The binder covers a mostly helical patch of L-rhamnose mutarotase, where glutamates and glutamines lie among aromatic side chains, and reaches onto neighbouring loops. It is an antibody Fv with chains VH and VL. All structures and outcomes here are computed, so each effect on binding is a presumably sensible estimate that no experiment has checked.

Target sequence: MKRKAFLIESKPGLSEEYKKRHNPIWPELKQELKKHGVCNYSIFLHENSESLFGYFEVEDEALFEKLGESEVMQQWWGYMTEVLVCESDQSLKAKEEMLSEVFHLD

Starting design: VH: EVQLVQSGAEVKKPGSSVKVSCKASGYTFSYYNYSWVRQAPGQGLEWMGEIFPYYGTTYYAQKFQGRVTITADESTSTAYMELSSLRSEDTAVYYCARSNLLYYALLYWGQGTLVTVSS VL: NFMLTQPHSVSESPGKTVTISCTRSSGEIDPDSIQWYQQRPGSAPTTVIYRGDKRRSGVPDRFSGSIDSSSNSASLTISGLKTEDEADYYCQSFDKSLRALVFGGGTKLTVL

Co-folded model of the target and the binder:
């Protein structure tokens, strides 16, 4: 079981829409995430900066890496760029920063 | 297996409308984009528009704005393209193709539907 | 809004290498948004290259895609050219500002 965390930012004023789109996520997306071994997935909003911190766990990193090839996952990532800060106006992808783990307690 | 199967060829008169269907199978229909692309005889590929059926969101090329309507029926896994006020210049093969919102690659294509507009 | 420019035709002998260019008229070319389609006469297009350099499953490795940022262009290269490669080839990209797909004008490849 590997722990992973990331940082993204919603576009100004769109963090409520970001929350709305995740509640619920698409049923097929949920199935796809579980099929790729993703569990304990939470996303936290820092309202003042509109930063979002995601945490999840993966059972198998090789299996998880295949998620990038999933077309429903790609559809979801593309759909979410409407409410997320991207690297530039021409970028196809949301700006995402993977975070390093500095502490863990069982 | 992902398949897109289109309706058969049509012959239309100028001023009428045509509605072409594109039935998807082998996957869950609603979570992908369906583009319509046409090709006049001896000409290149021309994008007309697309739909994301899950929300019913549509986007149209400026050239076809006001004449094209793209719809989807989730219960039959079918996308539709309707082109109105037909002219002889609308004679073409009409293709549907599946893409997604991230890379916009048309990875799956229907077989094409010939629409002939003649008097 | 931008255009994608391709040569109208290219030709080469069997066994040789051909390169088909696709030049974007304005704004920076993005490799992740470049696709290549092959269309044989009377058939629907098929995808040979997507996201700049990725081969579609079943496409021979003699097909390759590349990007040249300095000329703002993409290229489809076919080595070991075979007569079955004779087809029309289209590049395609996405205009994010117009929310529209853009095709190049197409290139007719003749094998000898």
């Amino acid at each position: 079981m590997k722990r992973k965390a990331f940082l993204i930012e919603s576009k100004p004023g769109l963090s409520e829409e970001y929350k709305k789109r995740h509640n619920p996520i698409w049923p097929e997306l949920k199935q796809e995430l579980k099929k790729h071994g993703v569990c304990n997935y939470s996303i936290f909003l820092h309202e003042n900066s509109e930063s979002l911190f995601g945490y999840f766990e993966v059972e198998d990193e090789a299996l998880f890496e295949k998620l990038g090839e999933s077309e429903v996952m790609q559809q979801w990532w593309g759909y979410m760029t409407e409410v997320l800060v991207c690297e530039s106006d021409q970028s196809l992808k949301a700006k995402e920063e993977m975070l390093s783990e500095v502490f863990h307690l069982d | 297996e992902v398949q897109l199967v289109q309706s058969g060829a049509e012959v239309k008169k100028p001023g009428s409308s045509v509605k072409v269907s594109c039935k998807a199978s082998g996957y869950t229909f609603s979570y992908y984009n369906y583009s319509w692309v046409r090709q006049a005889p001896g000409q290149g590929l021309e994008w007309m528009g697309e739909i994301f059926p899950y929300y019913g969101t549509t986007y149209y090329a400026q050239k076809f704005q006001g004449r094209v309507t793209i719809t989807a029926d989730e219960s039959t896994s079918t996308a539709y393209m309707e082109l109105s006020s037909l002219r002889s210049e609308d004679t073409a093969v009409y293709y549907c193709a599946r893409s997604n919102l991230l890379y916009y690659a048309l990875l799956y294509w229907g077989q094409g539907t010939l629409v002939t507009v003649s008097s | 809004n931008f255009m994608l420019t391709q040569p109208h035709s290219v030709s080469e002998s069997p066994g040789k290498t051909v390169t088909i260019s696709c030049t974007r008229s304005s704004g920076e070319i993005d490799p992740d948004s470049i696709q290549w389609y092959q269309q044989r006469p009377g058939s629907a297009p098929t995808t040979v290259i997507y996201r700049g350099d990725k081969r579609r499953s079943g496409v021979p490795d003699r097909f390759s895609g590349s990007i040249d940022s300095s000329s703002n262009s993409a290229s489809l290269t076919i080595s070991g050219l075979k007569t079955e490669d004779e087809a029309d080839y289209y590049c395609q990209s996405f205009d994010k500002s117009l929310r529209a797909l853009v095709f190049g004008g197409g290139t007719k490849l003749t094998v000898l």

Numbering runs sequentially along each chain rather than by an antibody scheme. Binder residues are marked VH or VL, and unmarked residues belong to the target. At the start, the VH loops cover Trp26, Glu28 and the helix from Glu71 to Tyr79, while VL meets the loop from Gln90 to Leu92. Each trial mutates the incumbent, the best design so far, and is compared with it.

Q: Trial 1 makes VH Tyr31Gly/Tyr55Phe, in CDR-H1 and CDR-H2. What happens to predicted affinity?

A: It falls sharply. VH Tyr31 lies against Trp26, Glu28 and Val72, with a backbone hydrogen bond to Gln75, while VH Tyr55 hydrogen-bonds to Trp26 and Tyr79. Glycine removes the first side chain and phenylalanine removes the second one's hydroxyl. The variant cannot be placed reliably on the target, and this trial alone cannot say which loss matters.

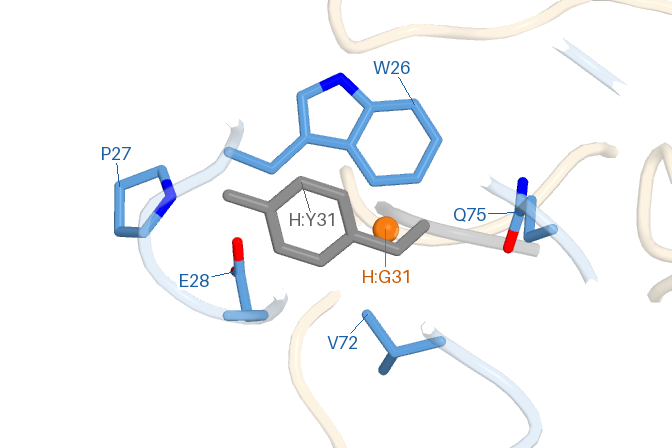
VH Tyr31Gly, with the old residue in gray, the new one in orange, and target Trp26, Glu28, Val72 and Gln75 in blue. Each close-up shows one of several predicted models, with close polar atoms joined by dashes; the description keeps to bonds found in a majority of the models.

Q: Trial 2 pairs VH Tyr54Trp in CDR-H2 with VL Asp32Asn in CDR-L1. How does it fare?

A: It is a far poorer predicted binder, with no dependable bound structure. In the incumbent, VH Tyr54 rests on Trp26, whereas VL Asp32 makes no lasting contact. The larger indole may fit badly beside Trp26, though an indirect effect of the lost VL charge is also possible.

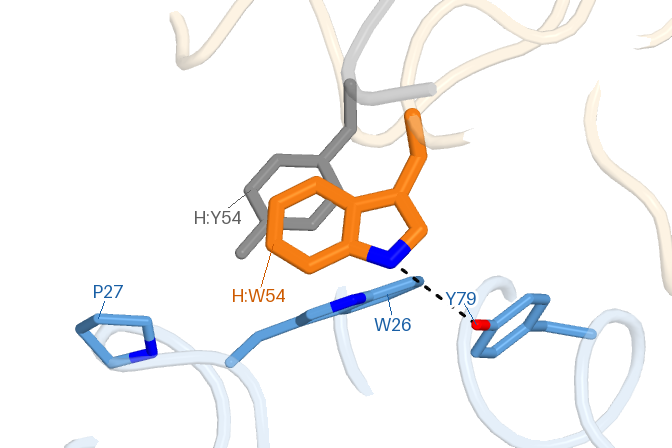
VH Tyr54Trp beside target Trp26, Pro27 and Tyr79.

Q: What follows from VH Tyr32Phe/Asn100Leu, in CDR-H1 and CDR-H3, in trial 3?

A: The pair is predicted to improve binding and enters the incumbent. VH Phe32 keeps the tyrosine's contact with Glu71 and adds Val72. VH Leu100 trades a hydrogen bond to Gln74 for packing against it and still touches Gln75, while VH Tyr103 loses its contact with Gln74. Both mutations remove polar groups, which may suit the valine and the carbon stems of this helix's polar side chains.

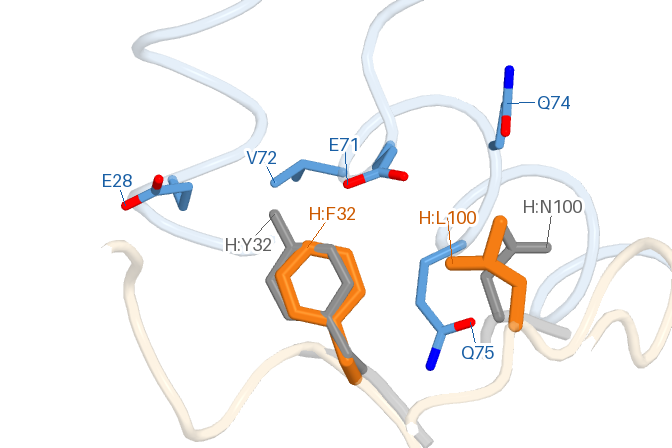
VH Tyr32Phe/Asn100Leu with target Glu71, Val72, Gln74 and Gln75.

Q: Trial 4 introduces VH Asn33Tyr/Leu107Trp in the same loops. What is the expected effect?

A: It is expected to reduce affinity greatly. VH Asn33 hydrogen-bonds to Gln75, and VH Leu107 only grazes Glu71. No trustworthy arrangement emerges for the variant, but large rings could plausibly disrupt that bond or crowd the helix.

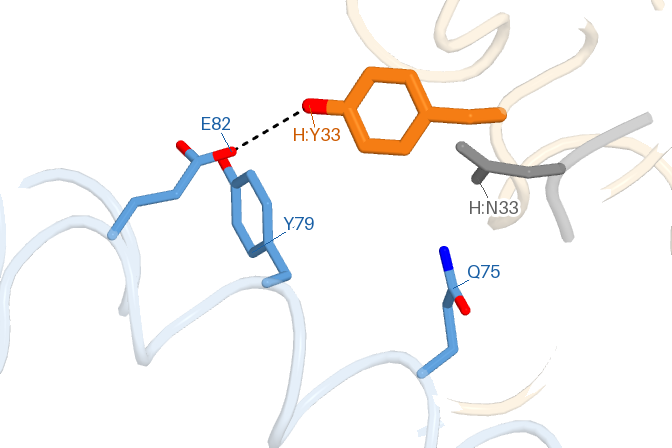
VH Asn33Tyr near target Gln75, Tyr79 and Glu82.

Q: How does VH Tyr31Ile/Leu102Ala, again in CDR-H1 and CDR-H3, compare in trial 5?

A: It is a better predicted binder and becomes the incumbent. VH Ile31 preserves the packing on Trp26 and Glu28 and the backbone bond to Gln75, and regains Val72, which the tyrosine no longer reaches after trial 3. VH Ala102 keeps Gln74 but gives up Trp77 and Gly78, and VH Leu100 shifts from Gln74 to Glu71. A branched aliphatic side chain thus seems sufficient at VH 31, although the gain cannot be assigned to either mutation alone.

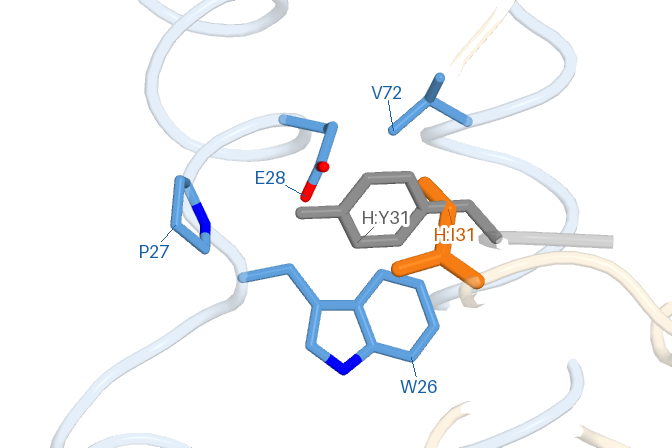
VH Tyr31Ile among target Trp26, Glu28 and Val72.

Q: Trial 6 tests VH Phe32His/Tyr54Glu, in CDR-H1 and CDR-H2. Where does predicted affinity go?

A: It falls steeply. VH Phe32 sits against Glu71, Val72 and Gln75, but histidine merely brushes Glu28 and Gln75. Glutamate at VH 54 only skims Trp26 and Tyr79. Trp26 also loses its contacts with VH Phe52 and VH Tyr55, the latter now engaging Arg21, and VH Ile31 leaves Val72. The more polar replacements seem poorly matched to these nonpolar surfaces.

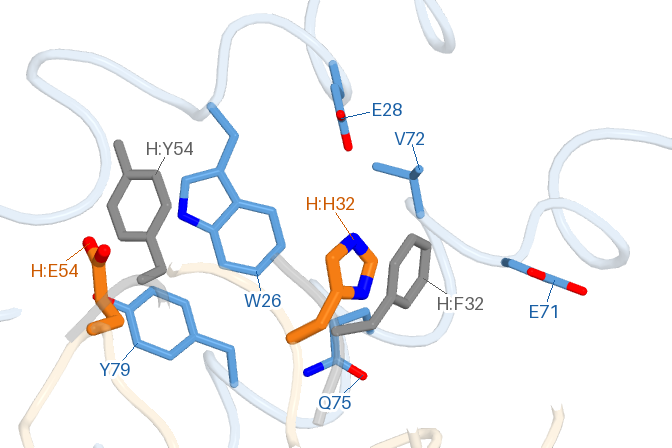
VH Phe32His/Tyr54Glu with target Trp26, Glu71, Val72, Gln75 and Tyr79.

Q: Trial 7 combines VH Phe32Asp/Tyr54Thr with VL Asp30Lys in CDR-L1. What results?

A: The combination is predicted to impair binding severely, and its placement is uncertain. It removes the rings that meet the helix and Trp26, and VH Asp32 would put a negative charge near Glu71. VL Asp30 hardly reaches Gln90, so the VH mutations are the likelier cause.

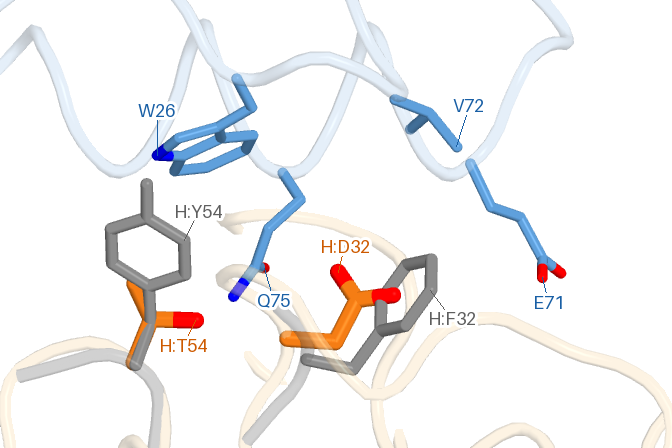
VH Phe32Asp/Tyr54Thr laid onto the incumbent's pose, with target Trp26, Glu71, Val72 and Gln75.

Q: What do VH Gly56Asp in CDR-H2 and VL Phe94Tyr in CDR-L3 do in trial 8?

A: Predicted affinity holds about steady, so the incumbent stays. Neither residue at VH 56 makes a stable contact with the target. VL Tyr94 settles against Leu92, which the phenylalanine only grazes, and VH Leu100 regains Gln74. These added contacts bring no evident benefit.

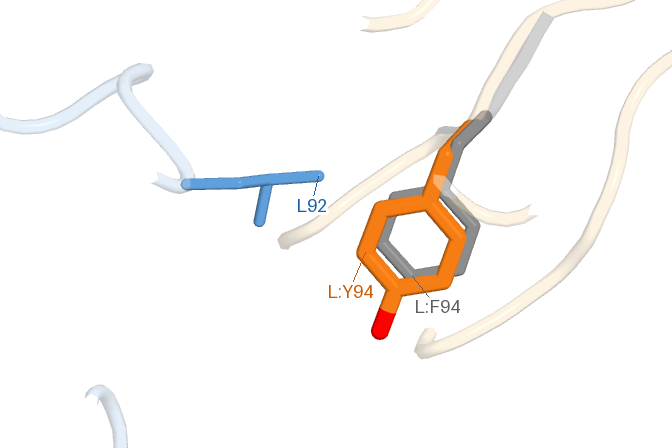
VL Phe94Tyr next to target Leu92.

Q: Trial 9 changes CDR-H3 with VH Ala102Lys/Tyr104Gln. How does it compare?

A: It is a comparable predicted binder and is not kept. VH Lys102 adds Trp77 to the alanine's contact with Gln74, and VH Gln104 touches Leu92 as the tyrosine does. VH Leu100 picks up Gln74, and VL Asp30 hydrogen-bonds to the Leu92 backbone. Reaching Trp77 appears optional, in keeping with trial 5.

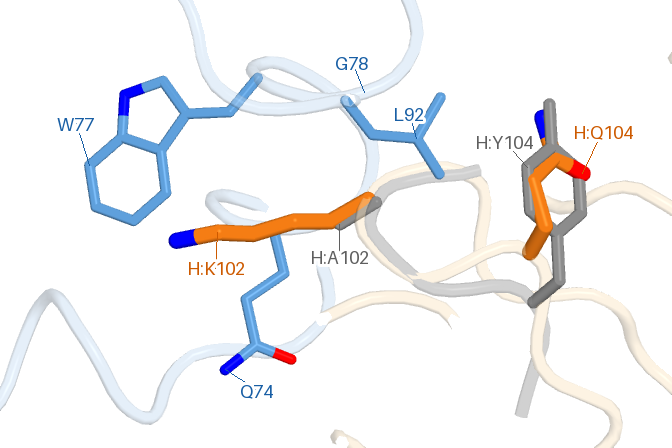
VH Ala102Lys/Tyr104Gln with target Gln74, Trp77, Gly78 and Leu92.

Q: And VH Tyr55Ser/Ala102Ser/Tyr104Gln, across CDR-H2 and CDR-H3, in trial 10?

A: Little change in affinity is expected, and the incumbent remains. VH Ser55 and VH Gln104 have no steady hold on the target, and VH Ser102 touches it only lightly. VH Ile31 loses Val72, and VL Lys96 loses a hydrogen bond to the Asp89 backbone. New packing of VH Tyr54 on Tyr79 and VH Leu100 on Gln74 may compensate. The hydrogen bonds of VH Tyr55 look dispensable.

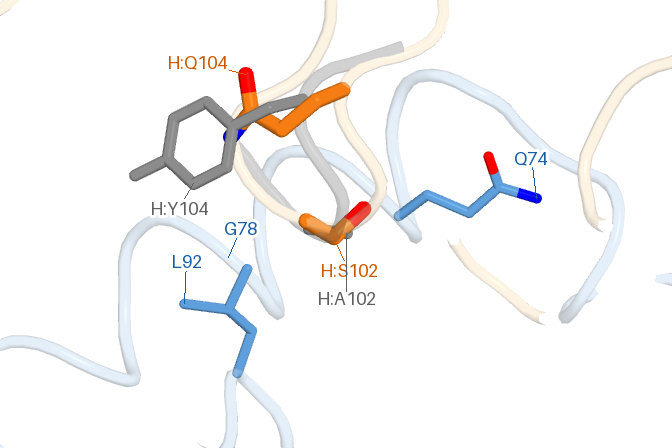
VH Ala102Ser/Tyr104Gln with target Gln74, Gly78 and Leu92.

Q: Trial 11 places VH Phe52Lys/Ser99Arg in CDR-H2 and CDR-H3. What is predicted?

A: Predicted affinity falls a long way, leaving no reliable model of the complex. VH Phe52 lies against Trp26 and Tyr79, an aromatic setting that lysine would probably fill poorly. VH Ser99 just reaches Gln75, where a long, charged arginine may be hard to accommodate. Either mutation could be responsible.

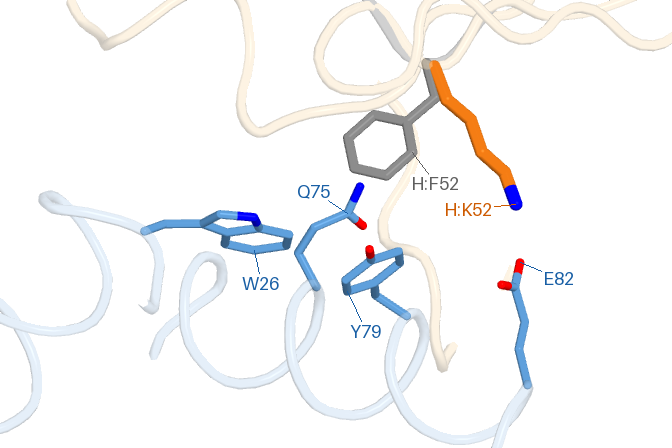
VH Phe52Lys laid onto the incumbent's pose, with target Trp26, Gln75, Tyr79 and Glu82.

Q: Trial 12 makes VH Tyr55Phe/Leu100Asn in those same loops. What is the outcome?

A: Binding is predicted to stay about level, and neither mutation is retained. VH Phe55 loses the hydrogen bonds and only brushes Arg21 and Tyr79, while VH Tyr54 gains contact with Tyr79. VH Asn100 gives up the leucine's packing and scarcely meets Gln75. Unless the mutations offset each other, this points to VH Tyr31Gly as the trouble in trial 1, and hints that VH Leu100 is not the main source of the gain in trial 3.

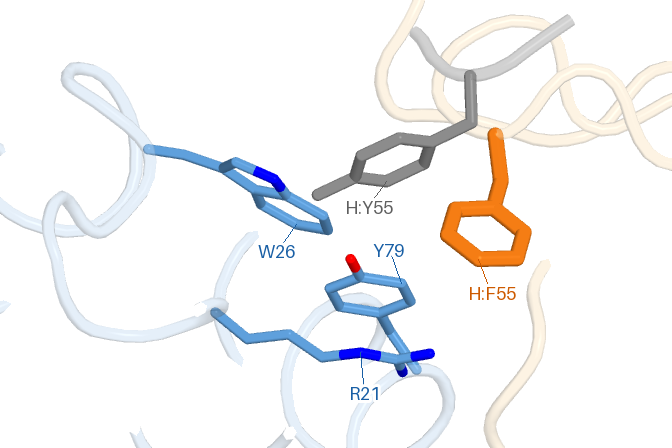
VH Tyr55Phe near target Arg21, Trp26 and Tyr79.

Q: Trial 13 joins VH Tyr55Thr/Ser99Leu to VL Ser33Leu in CDR-L1. How does it fare?

A: The set is expected to enhance affinity, and all three mutations are carried forward. VH Thr55 packs against Tyr79 without the old hydrogen bonds, and VL Leu33 makes a fuller contact with Leu92 than serine does. VH Leu99 still only grazes Gln75. Elsewhere VH Tyr54 gains Tyr79 and VH Leu100 gains Gln74, while VH Ile31 and VH Leu101 stop packing on Val72 and Gln75, respectively. Hydrophobic burial of Leu92 is a plausible explanation, but no variant isolates it.

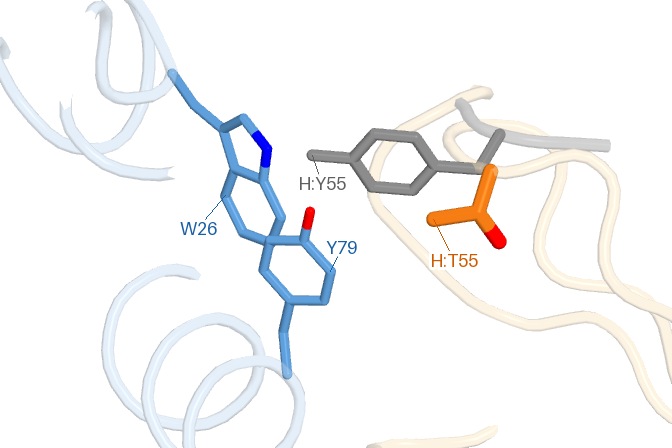
VH Tyr55Thr beside target Trp26 and Tyr79.

Q: What comes of VH Thr28Tyr in CDR-H1 with VL Phe94Trp in CDR-L3, in trial 14?

A: Predicted affinity is essentially unchanged, so the incumbent stands. VH Tyr28 keeps the threonine's packing on Glu28, loses its hydrogen bond and reaches Val72, as VH Ile31 now does too. VL Trp94 stays on Leu92 while VL Lys96 comes off it. The gains and losses may cancel.

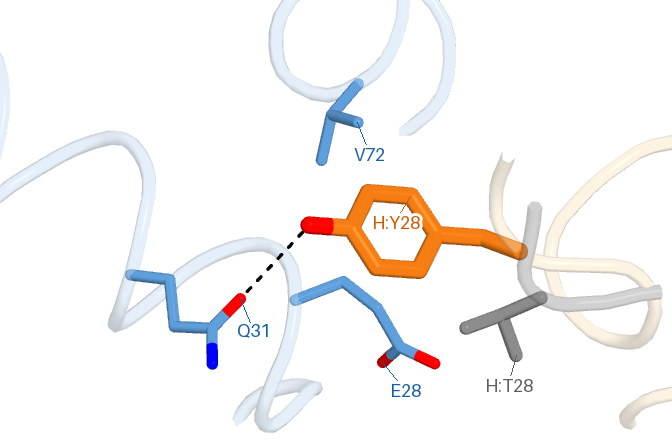
VH Thr28Tyr with target Glu28, Gln31 and Val72.

Q: Trial 15 makes VH Ile31Gly/Phe52Asp, in CDR-H1 and CDR-H2. How does it compare?

A: It is a much poorer predicted binder and has no credible position on the target. VH Ile31 covers Trp26 and Glu28, and VH Phe52 covers Trp26 and Tyr79. Both mutations would strip nonpolar packing from Trp26, and aspartate would bring a charge to the rings, which probably explains the result.

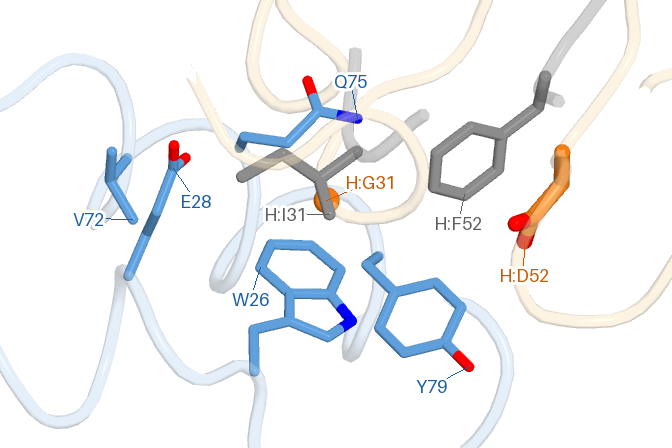
VH Ile31Gly/Phe52Asp with target Trp26, Glu28, Val72, Gln75 and Tyr79.

The best design is that of trial 13, a far better predicted binder than the start, with a confidently modelled interface. It carries VH Tyr31Ile/Tyr32Phe/Tyr55Thr/Ser99Leu/Asn100Leu/Leu102Ala and VL Ser33Leu.

Final design: VH: EVQLVQSGAEVKKPGSSVKVSCKASGYTFSIFNYSWVRQAPGQGLEWMGEIFPYTGTTYYAQKFQGRVTITADESTSTAYMELSSLRSEDTAVYYCARLLLAYYALLYWGQGTLVTVSS VL: NFMLTQPHSVSESPGKTVTISCTRSSGEIDPDLIQWYQQRPGSAPTTVIYRGDKRRSGVPDRFSGSIDSSSNSASLTISGLKTEDEADYYCQSFDKSLRALVFGGGTKLTVL

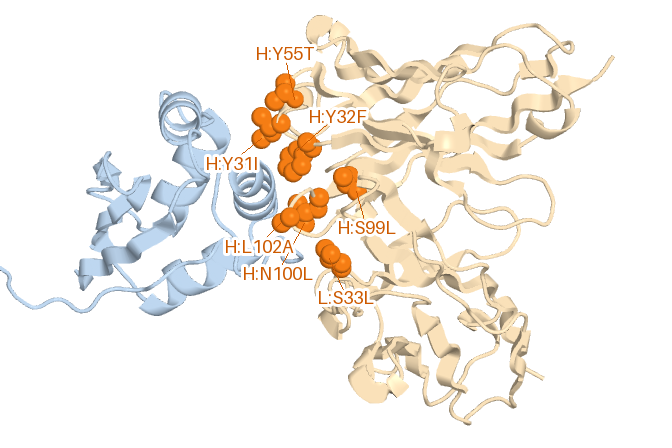
The whole final complex, with the target in pale blue, the binder in pale orange and side chains that differ from the start as orange spheres.

Against this target, the predictions favor nonpolar cover for Trp26, Tyr79 and the helix around Val72. That means a substantial hydrophobic side chain such as isoleucine at VH 31, phenylalanine at VH 32 and VH 52, and tyrosine at VH 54. Leucine at VL 33 seems to suit Leu92. Since mutations always come in groups here, these single-position preferences are inferences.

Polar anchors appear in both the starting and final models. VH Asn33 and the VH Leu101 backbone hydrogen-bond to Gln75, while Glu71 takes a salt bridge from VH Arg98 and a hydrogen bond from VH Tyr108. They look worth keeping, though only VH Asn33 is ever mutated. There is more latitude at VH 28, 55, 56, 100, 102 and 104 and at VL 94, where an extra contact need not raise predicted affinity.

The predictions argue against glycine at VH 31, charged or small polar replacements for the rings at VH 32, 52 and 54, and histidine at VH 32. They also suggest caution with added bulk at VH 33, 54 and 107, and with arginine at VH 99, where leucine is accepted.